Mutating a minibinder against a bacterial polymerase nucleotidyl transferase domain-containing protein

Target sequence: MELKSIPASLQMNQSSPKDQLNVFLKVFLQWVDSQRVVEGAIMVGSHARGEARQDSDIDLVLLCTEYESYLQDLGWTNEFGKPVSVRLEDYGKLTSVRAFCEEGPEVEFGFTQLDWLAQPLDAGTVGVLRDGFQIVYDRSGKYSALDLQL

Starting binder sequence: GRRFFEGQLYDLLEKAKTTDDKEELEELREDYYRMKEYAEESDNEEFRELFKEFFEILERKLQ

Modelled complex:
């Protein structure tokens, strides 16, 4: 293999938002499939709308039967790169883990319970989903069949 | 981040509109003040208007 002499700034600008997302999703889907407590995952925001820019965050909602261990031990975040910092943010029904990596986009993992998507949807759920969503993982096939009334 | 913070505001605002329980309203007012620092950093006009509406409902009902 031969490396070309390309300026570092040009190499950094060659990654597209879709390429960055695809790299992340490959790792994420393999990881989440191994996590029996995770029943589904929904990507939300600009990536779900197809409007992502190079610096767009990846935002996920993870529907879990339980998730406290992910908040108590952040070691799992190392599966997704080398985060330089990780921040927990409590939003009541959902607690997020934000991973900031030196390379690649910020990833926000929103942990919540299965009833976050229970109908009738809460105002907060509607607000999040109306900003764009895509089901990216569905362990039992039950979320893709739902008729979500937004 | 901002998306989930806004989701929380929608939930709290809806609760503020639907409850007349003073204890619940006092808890919501505490939530308002916890959120205020993030809200002061926001340049999102729609969020600021909803956050103002949240305060106005709490002030009216806790009068």
């Amino acid at each position: 293999m031969e490396l070309k002499s390309i300026p570092a700034s040009l190499q950094m600008n060659q990654s597209s938002p879709k390429d960055q997302l695809n790299v992340f999703l490959k790792v994420f889907l393999q990881w989440v499939d191994s996590q029996r407590v995770v029943e589904g995952a929904i990507m939300v925001g600009s990536h779900a709308r197809g409007e992502a820019r190079q610096d767009s965050d990846i935002d996920l909602v993870l529907l879990c039967t339980e998730y406290e261990s992910y908040l108590q031990d952040l070691g799992w975040t190392n599966e997704f790169g080398k985060p330089v910092s990780v921040r927990l943010e409590d939003y009541g029904k959902l607690t997020s883990v934000r991973a900031f990596c030196e390379e690649g986009p910020e990833v926000e993992f929103g942990f919540t319970q299965l009833d976050w998507l229970a109908q009738p949807l809460d105002a907060g759920t509607v607000g999040v989903l109306r900003d764009g969503f895509q089901i990216v993982y569905d362990r039992s096939g039950k979320y893709s069949a739902l008729d979500l009334q937004l | 981040g901002r998306r989930f913070f806004e989701g929380q505001l929608y939930d709290l605002l809806e609760k503020a509109k639907t409850t007349d329980d003073k204890e619940e309203l006092e808890e919501l007012r505490e939530d308002y003040y916890r959120m205020k620092e993030y809200a002061e950093e926001s340049d999102n006009e729609e969020f600021r208007e909803l956050f103002k509406e949240f305060f106005e409902i709490l002030e009216r009902k806790l009068q």

All structures and outcomes described here are computational predictions, not measurements.

1. What does Phe4Tyr + Gln8His do in the binder's first helix? Phe4 lies against target residues including Val61, Tyr91, Leu94 and Val128, and Gln8 touches target Tyr91. Result: Predicted affinity decreases, and the starting design remains the parent sequence. Tyr4 and His8 hydrogen-bond to the target backbone at Leu60 and Tyr91, respectively. Burying a hydroxyl in a largely nonpolar pocket may cost more than its bond returns, though either mutation could be responsible.

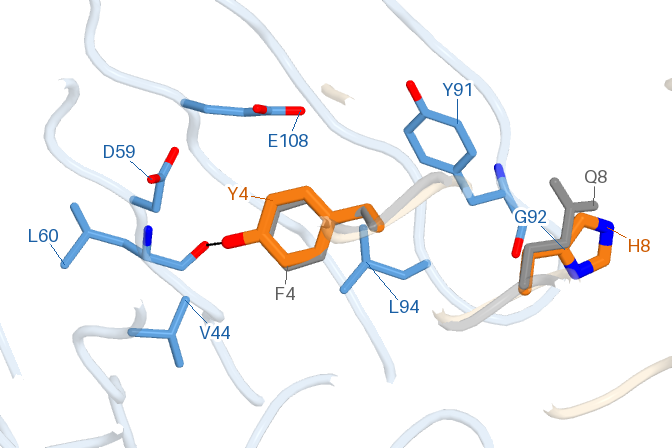
Phe4Tyr + Gln8His, with old side chains in gray, new ones in orange and target residues, including Leu60 and Tyr91, in blue. Each close-up shows one of several predicted models, with close polar atoms joined by dashes; the text follows the consensus of the predictions, so the two can differ.

2. How does Arg3Met + Glu14Leu fare? Binder Arg3 touches target Val44 and Val128 and forms salt bridges with Asp59 and Asp131, but sits near the target's like-charged Arg49. Binder Glu14 only grazes target Ala123. Result: The pair is computed to be unfavorable. Met3 contacts target Val44, Gly45, Asp59 and Val128, while Leu14 stays peripheral. The new packing may not repay the lost salt bridges.

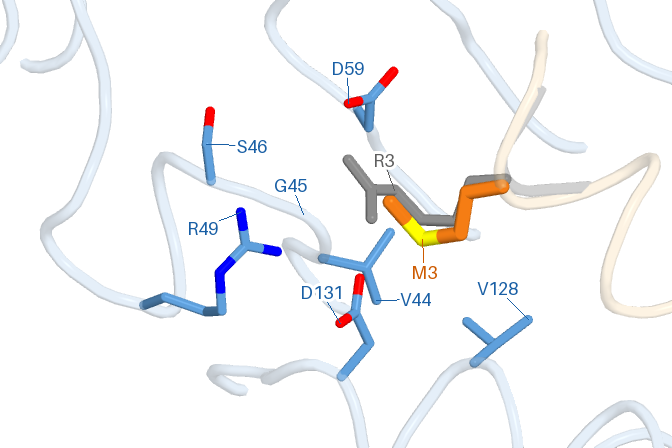
Arg3Met beside target Val44, Arg49, Asp59 and Asp131.

3. What happens with Gly1Glu at the binder's N-terminus? The backbone of Gly1 hydrogen-bonds to target Glu89, Tyr91 and Glu108. Result: The mutation is predicted to be severely damaging. The binder cannot be placed reliably, so its new contacts are unknown. Repulsion between the added carboxylate and the target's glutamates is a plausible cause.

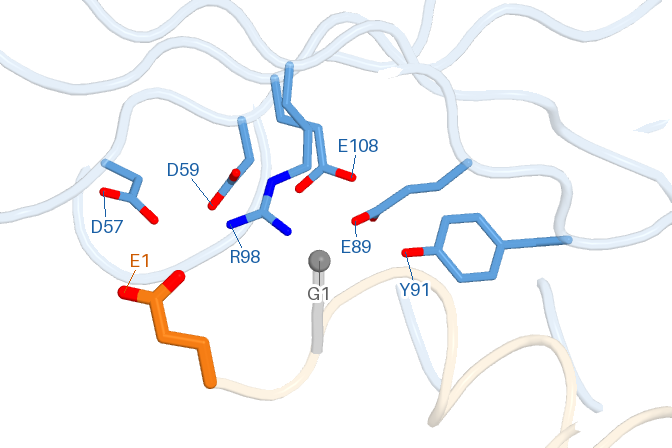
Gly1Glu laid onto the parent's pose, near target Glu89, Tyr91 and Glu108.

4. What follows from Arg3Ile + Asp11Asn? Binder Arg3 pairs with target Asp59 and Asp131, close to Arg49. Binder Asp11 pairs with target Lys93 and bonds to the Gly124 backbone, close to Asp122. Result: Predicted affinity increases, and this becomes the parent sequence. Ile3 rests against target Val44, Val128 and Asp131, and Asn11 bonds to the target backbone at Ala123 and Gly124. Relief of like-charge repulsion may outweigh the lost salt bridges, but neither mutation is tested alone.

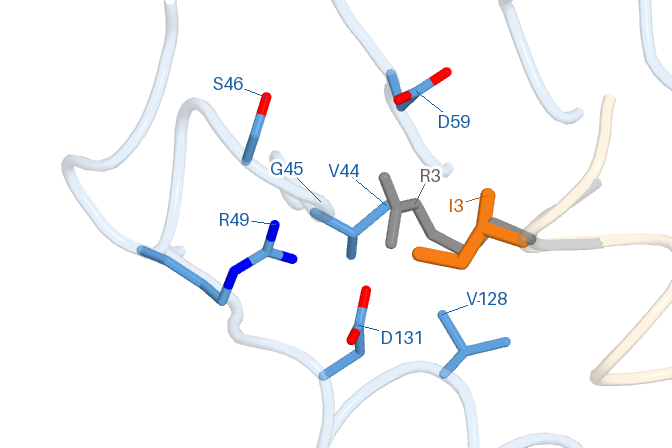
Arg3Ile among target Val44, Arg49, Val128 and Asp131.

5. What is the effect of Glu6Lys + Glu27Asp? Neither binder glutamate, in the first and second helix respectively, has a lasting contact with the target. Result: The change is computed to be favorable, and both mutations join the parent sequence. Lys6 forms a salt bridge with target Asp131, while Asp27 stays out of contact. The new charge pair is the likelier explanation, although its contribution is not isolated.

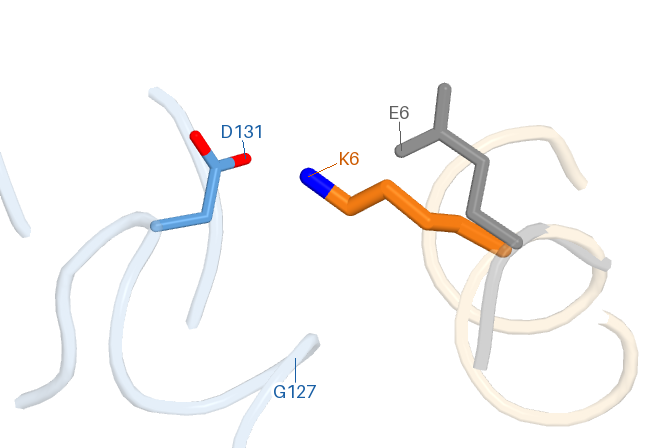
Glu6Lys with target Gly127 and Asp131.

6. How does the interface respond to Ile3His + Phe4Trp? Binder Ile3 now touches target Val44, Asp59 and Val128, and Phe4 occupies the target pocket around Val61, Leu94 and Glu108. Result: Predicted affinity decreases. His3 hydrogen-bonds to target Asp59, and Trp4 bonds to target Glu108 and reaches Leu60 and Val128. These gains do not explain the outcome; the larger indole may crowd the pocket, or histidine may replace useful nonpolar packing.

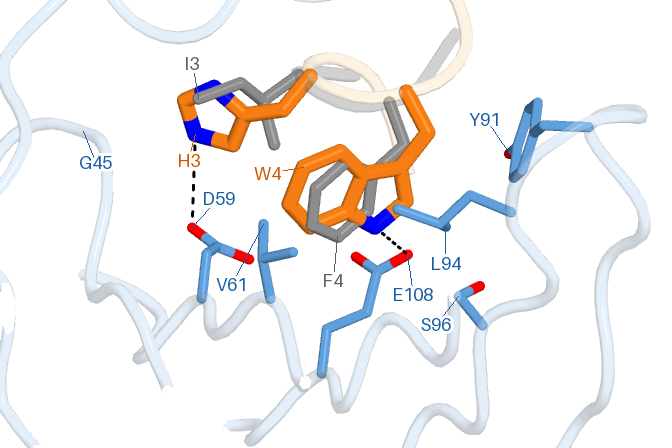
Ile3His + Phe4Trp with target Asp59, Val61, Leu94 and Glu108.

7. What comes of Ile3Arg + Phe5Thr? Binder Ile3 lies against target Val44, Asp59 and Val128, and Phe5 against target Tyr91. Result: This pair is computed to be strongly unfavorable, and no dependable pose emerges. Arginine at position 3 is compatible with the starting pose, so suspicion falls on the loss of the Phe5 ring, though arginine may behave differently now that binder Lys6 is nearby.

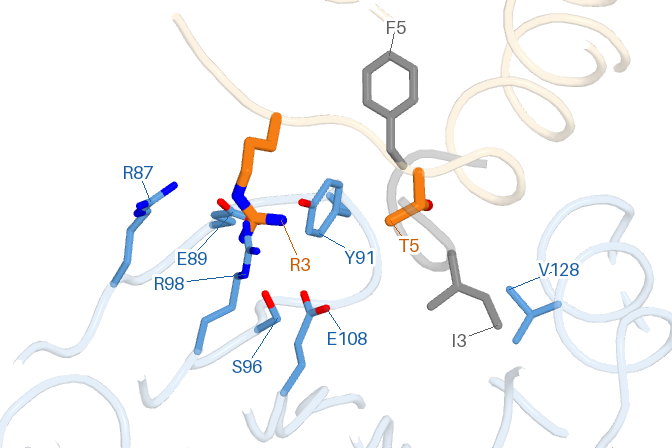
Ile3Arg + Phe5Thr laid onto the parent's pose, with target Glu89, Tyr91 and Val128.

8. What does Phe4Leu do on its own? The binder's ring contacts target Val44, Val61, Tyr91, Leu94, Ser96, Glu108 and Gly110. Result: The mutation is predicted to be advantageous and enters the parent sequence. Leu4 keeps target Val61, Leu94 and Glu108 as partners, and the binder shifts. Its Gly1 trades earlier hydrogen bonds for a bond to target Asp57, and its Arg2 gains a salt bridge with target Glu89, albeit near Arg98. The smaller side chain probably lets the whole binder settle more comfortably.

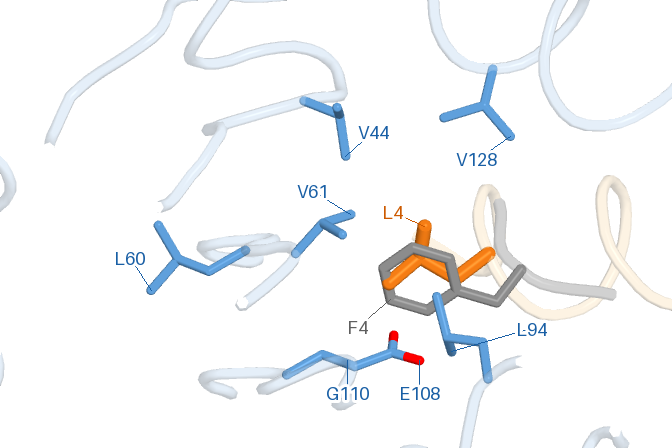
Phe4Leu among target Val61, Leu94 and Glu108.

9. How does Phe5Trp + Tyr38Asn compare with this parent? Binder Phe5 touches target Tyr91. Tyr38, on the binder's second helix, lies along target Glu89, Asp90 and Tyr91 and bonds to the Asp90 backbone. Result: Predicted affinity decreases sharply. Trp5 still meets Tyr91, but Asn38 makes no stable contact. Losing the tyrosine's reach probably matters, although the bulkier Trp5 may share the blame.

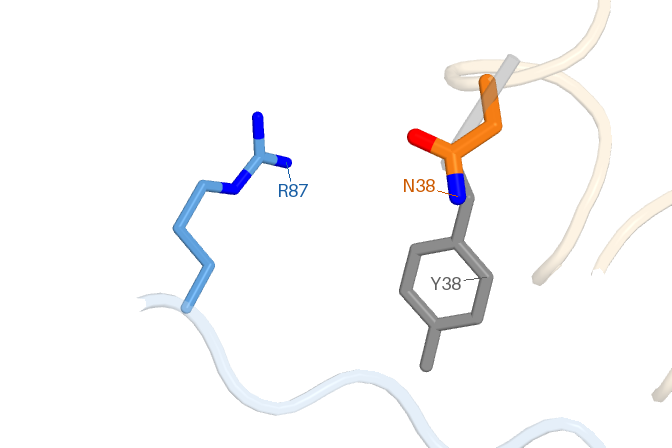
Tyr38Asn, with the old binder laid onto the new pose, near target Arg87.

10. What happens when Phe5Gln replaces the binder ring that rests on target Tyr91? Result: The mutation is computed to be unfavorable. Gln5 still touches Tyr91, but binder Gly1 loses its bond to target Asp57. A flexible polar amide is probably a poorer partner for the tyrosine than a flat aromatic ring.

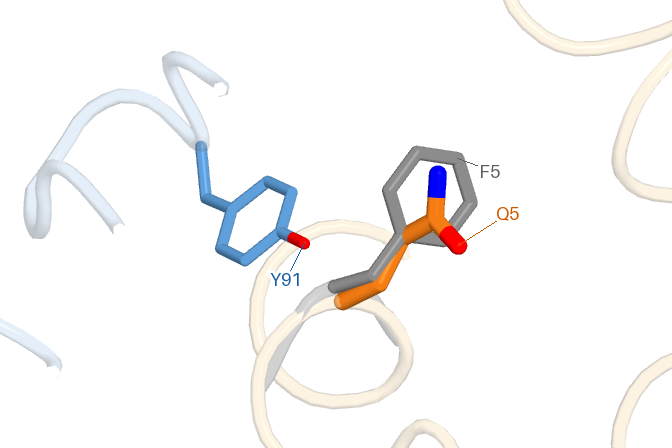
Phe5Gln beside target Tyr91.

11. What does Gln8His + Met35Gly change? Binder Gln8 now touches target Tyr91 and Leu94 and hydrogen-bonds to Trp116, while Met35 reaches Tyr91 from the binder's second helix. Result: The pair is predicted to be damaging. His8 touches Tyr91 and bonds to its backbone but loses Leu94 and Trp116, and Gly35 has no lasting contact. The lost interactions may be responsible, and glycine may also loosen the helix.

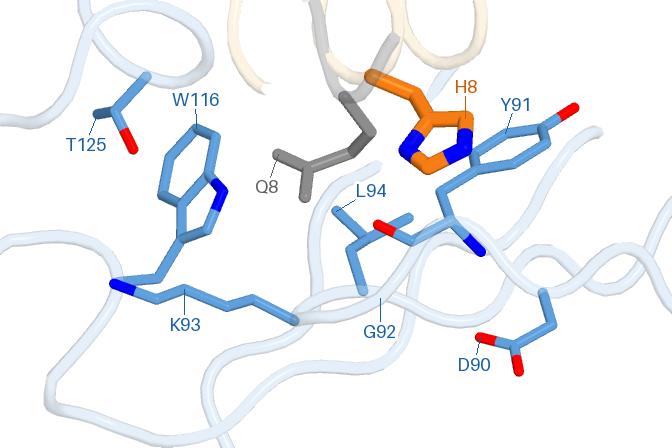
Gln8His with target Tyr91, Leu94 and Trp116.

12. How does Gly1Arg + Tyr38Asp fare? The binder's Gly1 backbone bonds to target Asp57, and its Tyr38 covers the target stretch from Glu89 to Tyr91. Result: There is a large decrease in predicted affinity. Arg1 only brushes target Asp55 and Asp57, and Asp38 is disengaged. Besides removing ring packing, an aspartate may be repelled by target Glu89 and Asp90, but the mutations' effects cannot be separated.

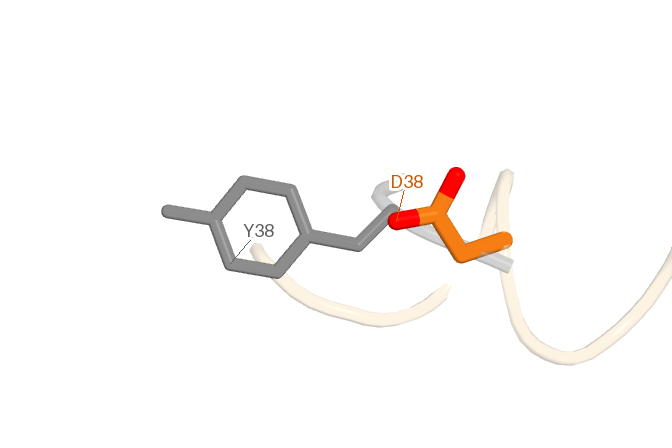
Tyr38Asp, with the old binder laid onto the new pose and no target residue close enough to draw.

13. What is the effect of Arg2Trp? In the binder's N-terminal loop, Arg2 forms a salt bridge with target Glu89, hydrogen-bonds to Tyr91 and lies against the like-charged Arg98. Result: The mutation is computed to be highly unfavorable. Trp2 finds no steady partner, which suggests that arginine's polar interactions are worth much more than any relief from repulsion by Arg98.

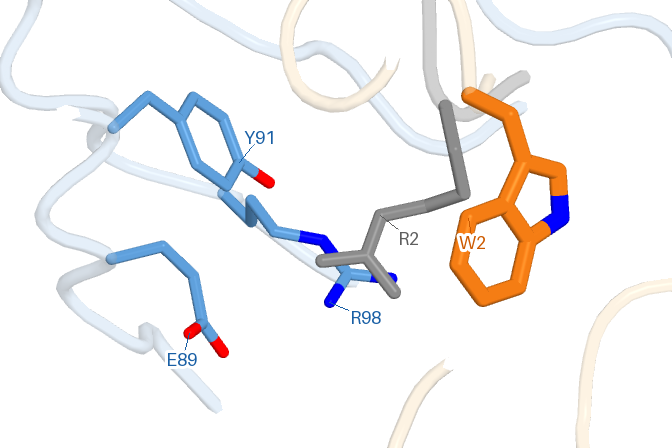
Arg2Trp with target Glu89, Tyr91 and Arg98.

14. What follows from Arg2Asp + Arg34Asn? Binder Arg2 pairs with target Glu89. Arg34, on the binder's second helix, forms a salt bridge with target Asp90 and bonds to its backbone. Result: The combination is predicted to be very damaging. Neither new residue holds on to the target, although binder Gly1 gains backbone bonds to target Asp59 and Glu108. The acidic Glu89 and Asp90 appear to favor long, positively charged partners; the share due to Arg34 is unknown.

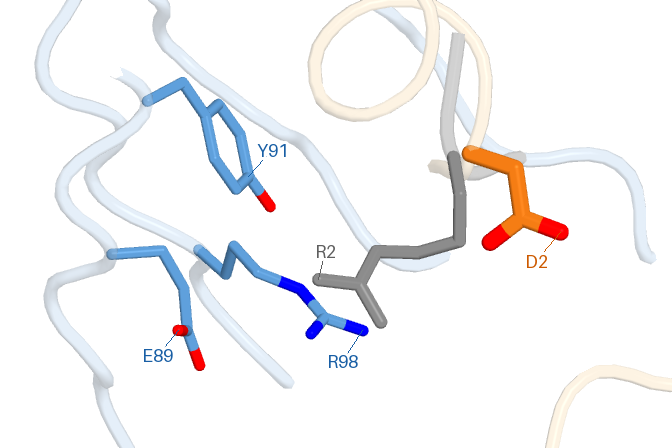
Arg2Asp with target Glu89, Tyr91 and Arg98.

15. What does Met35Glu do where the binder's methionine leans on target Tyr91? Result: Predicted affinity decreases greatly. Glu35 makes no persistent contact, and the binder's hydrogen bonds to target Asp57 and Trp116 disappear. A carboxylate is likely a poor substitute for nonpolar packing on a tyrosine that follows acidic residues in the target chain.

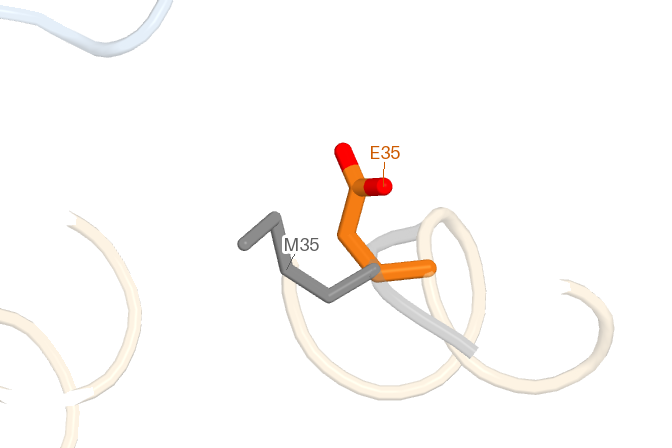
Met35Glu, with the old binder laid onto the new pose and no target residue within drawing range.

16. How does Phe5Met, a nonpolar replacement for the binder ring against target Tyr91, affect the design? Result: It is computed to be unfavorable. Met5 keeps the Tyr91 contact, while binder Leu4 loses target Val61 and binder Gln8 loses target Leu94 and Trp116. Those losses recur with unrelated mutations, so they may reflect an easily disturbed pose. As with glutamine, a flexible chain seems to match the tyrosine less well than phenylalanine does.

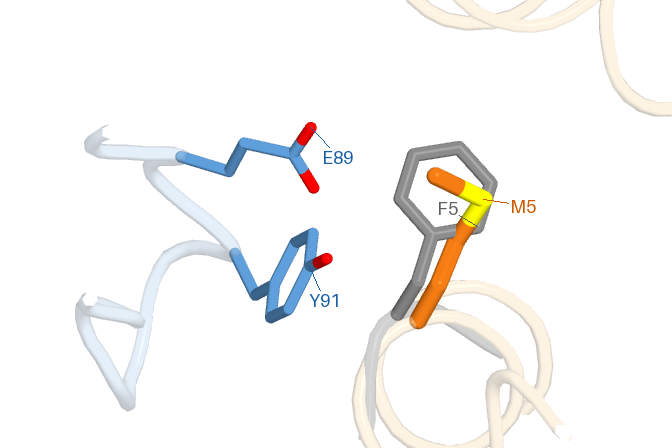
Phe5Met beside target Glu89 and Tyr91.

The best design is the parent sequence established in trial 8. It carries Arg3Ile + Phe4Leu + Glu6Lys + Asp11Asn + Glu27Asp, and its predicted affinity is far higher than that of the start, with a confidently modelled interface.

Final binder sequence: GRILFKGQLYNLLEKAKTTDDKEELEDLREDYYRMKEYAEESDNEEFRELFKEFFEILERKLQ

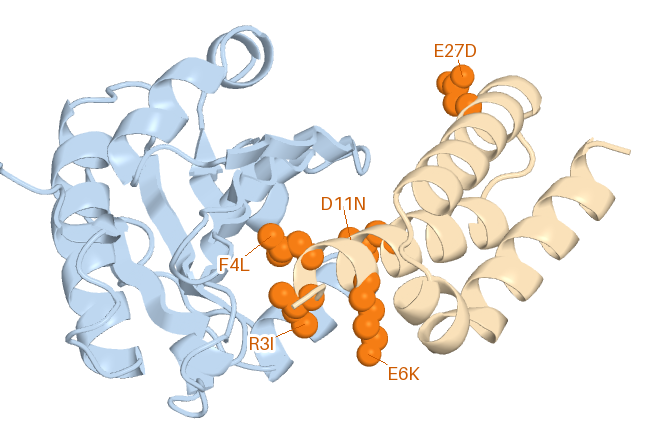
The whole final complex, with the target in pale blue, the binder in pale orange and side chains that differ from the start as orange spheres.

On the binder's first helix, the predictions favor moderately sized aliphatic side chains: Leu4 against target Val61 and Leu94, and Ile3 against target Val128. They also favor neutral amides, with Gln8 bonding to target Trp116 and Asn11 to target Gly124 and Thr125. Of these, only Leu4 is tested in isolation. Binder Lys6 arrives in a favorable pair, but its salt bridge is not among the final contacts.

Around target Tyr91, the predictions favor packing by binder Phe5, Met35 and probably Tyr38. Target Glu89 and Asp90 are matched by binder Arg2 and Arg34, and the untested binder Glu40 pairs with target Arg87 and Arg98. Binder Gly1, whose backbone bonds to target Asp57, appears best kept.

The modelled outcomes argue against acidic residues at binder positions 1 and 35, and probably 2 and 38, against aromatic rings at position 4, and against replacing Arg2 or Phe5. Extra hydrogen bonds alone do not ensure higher predicted affinity: side-chain size and neighboring charges seem to matter as well.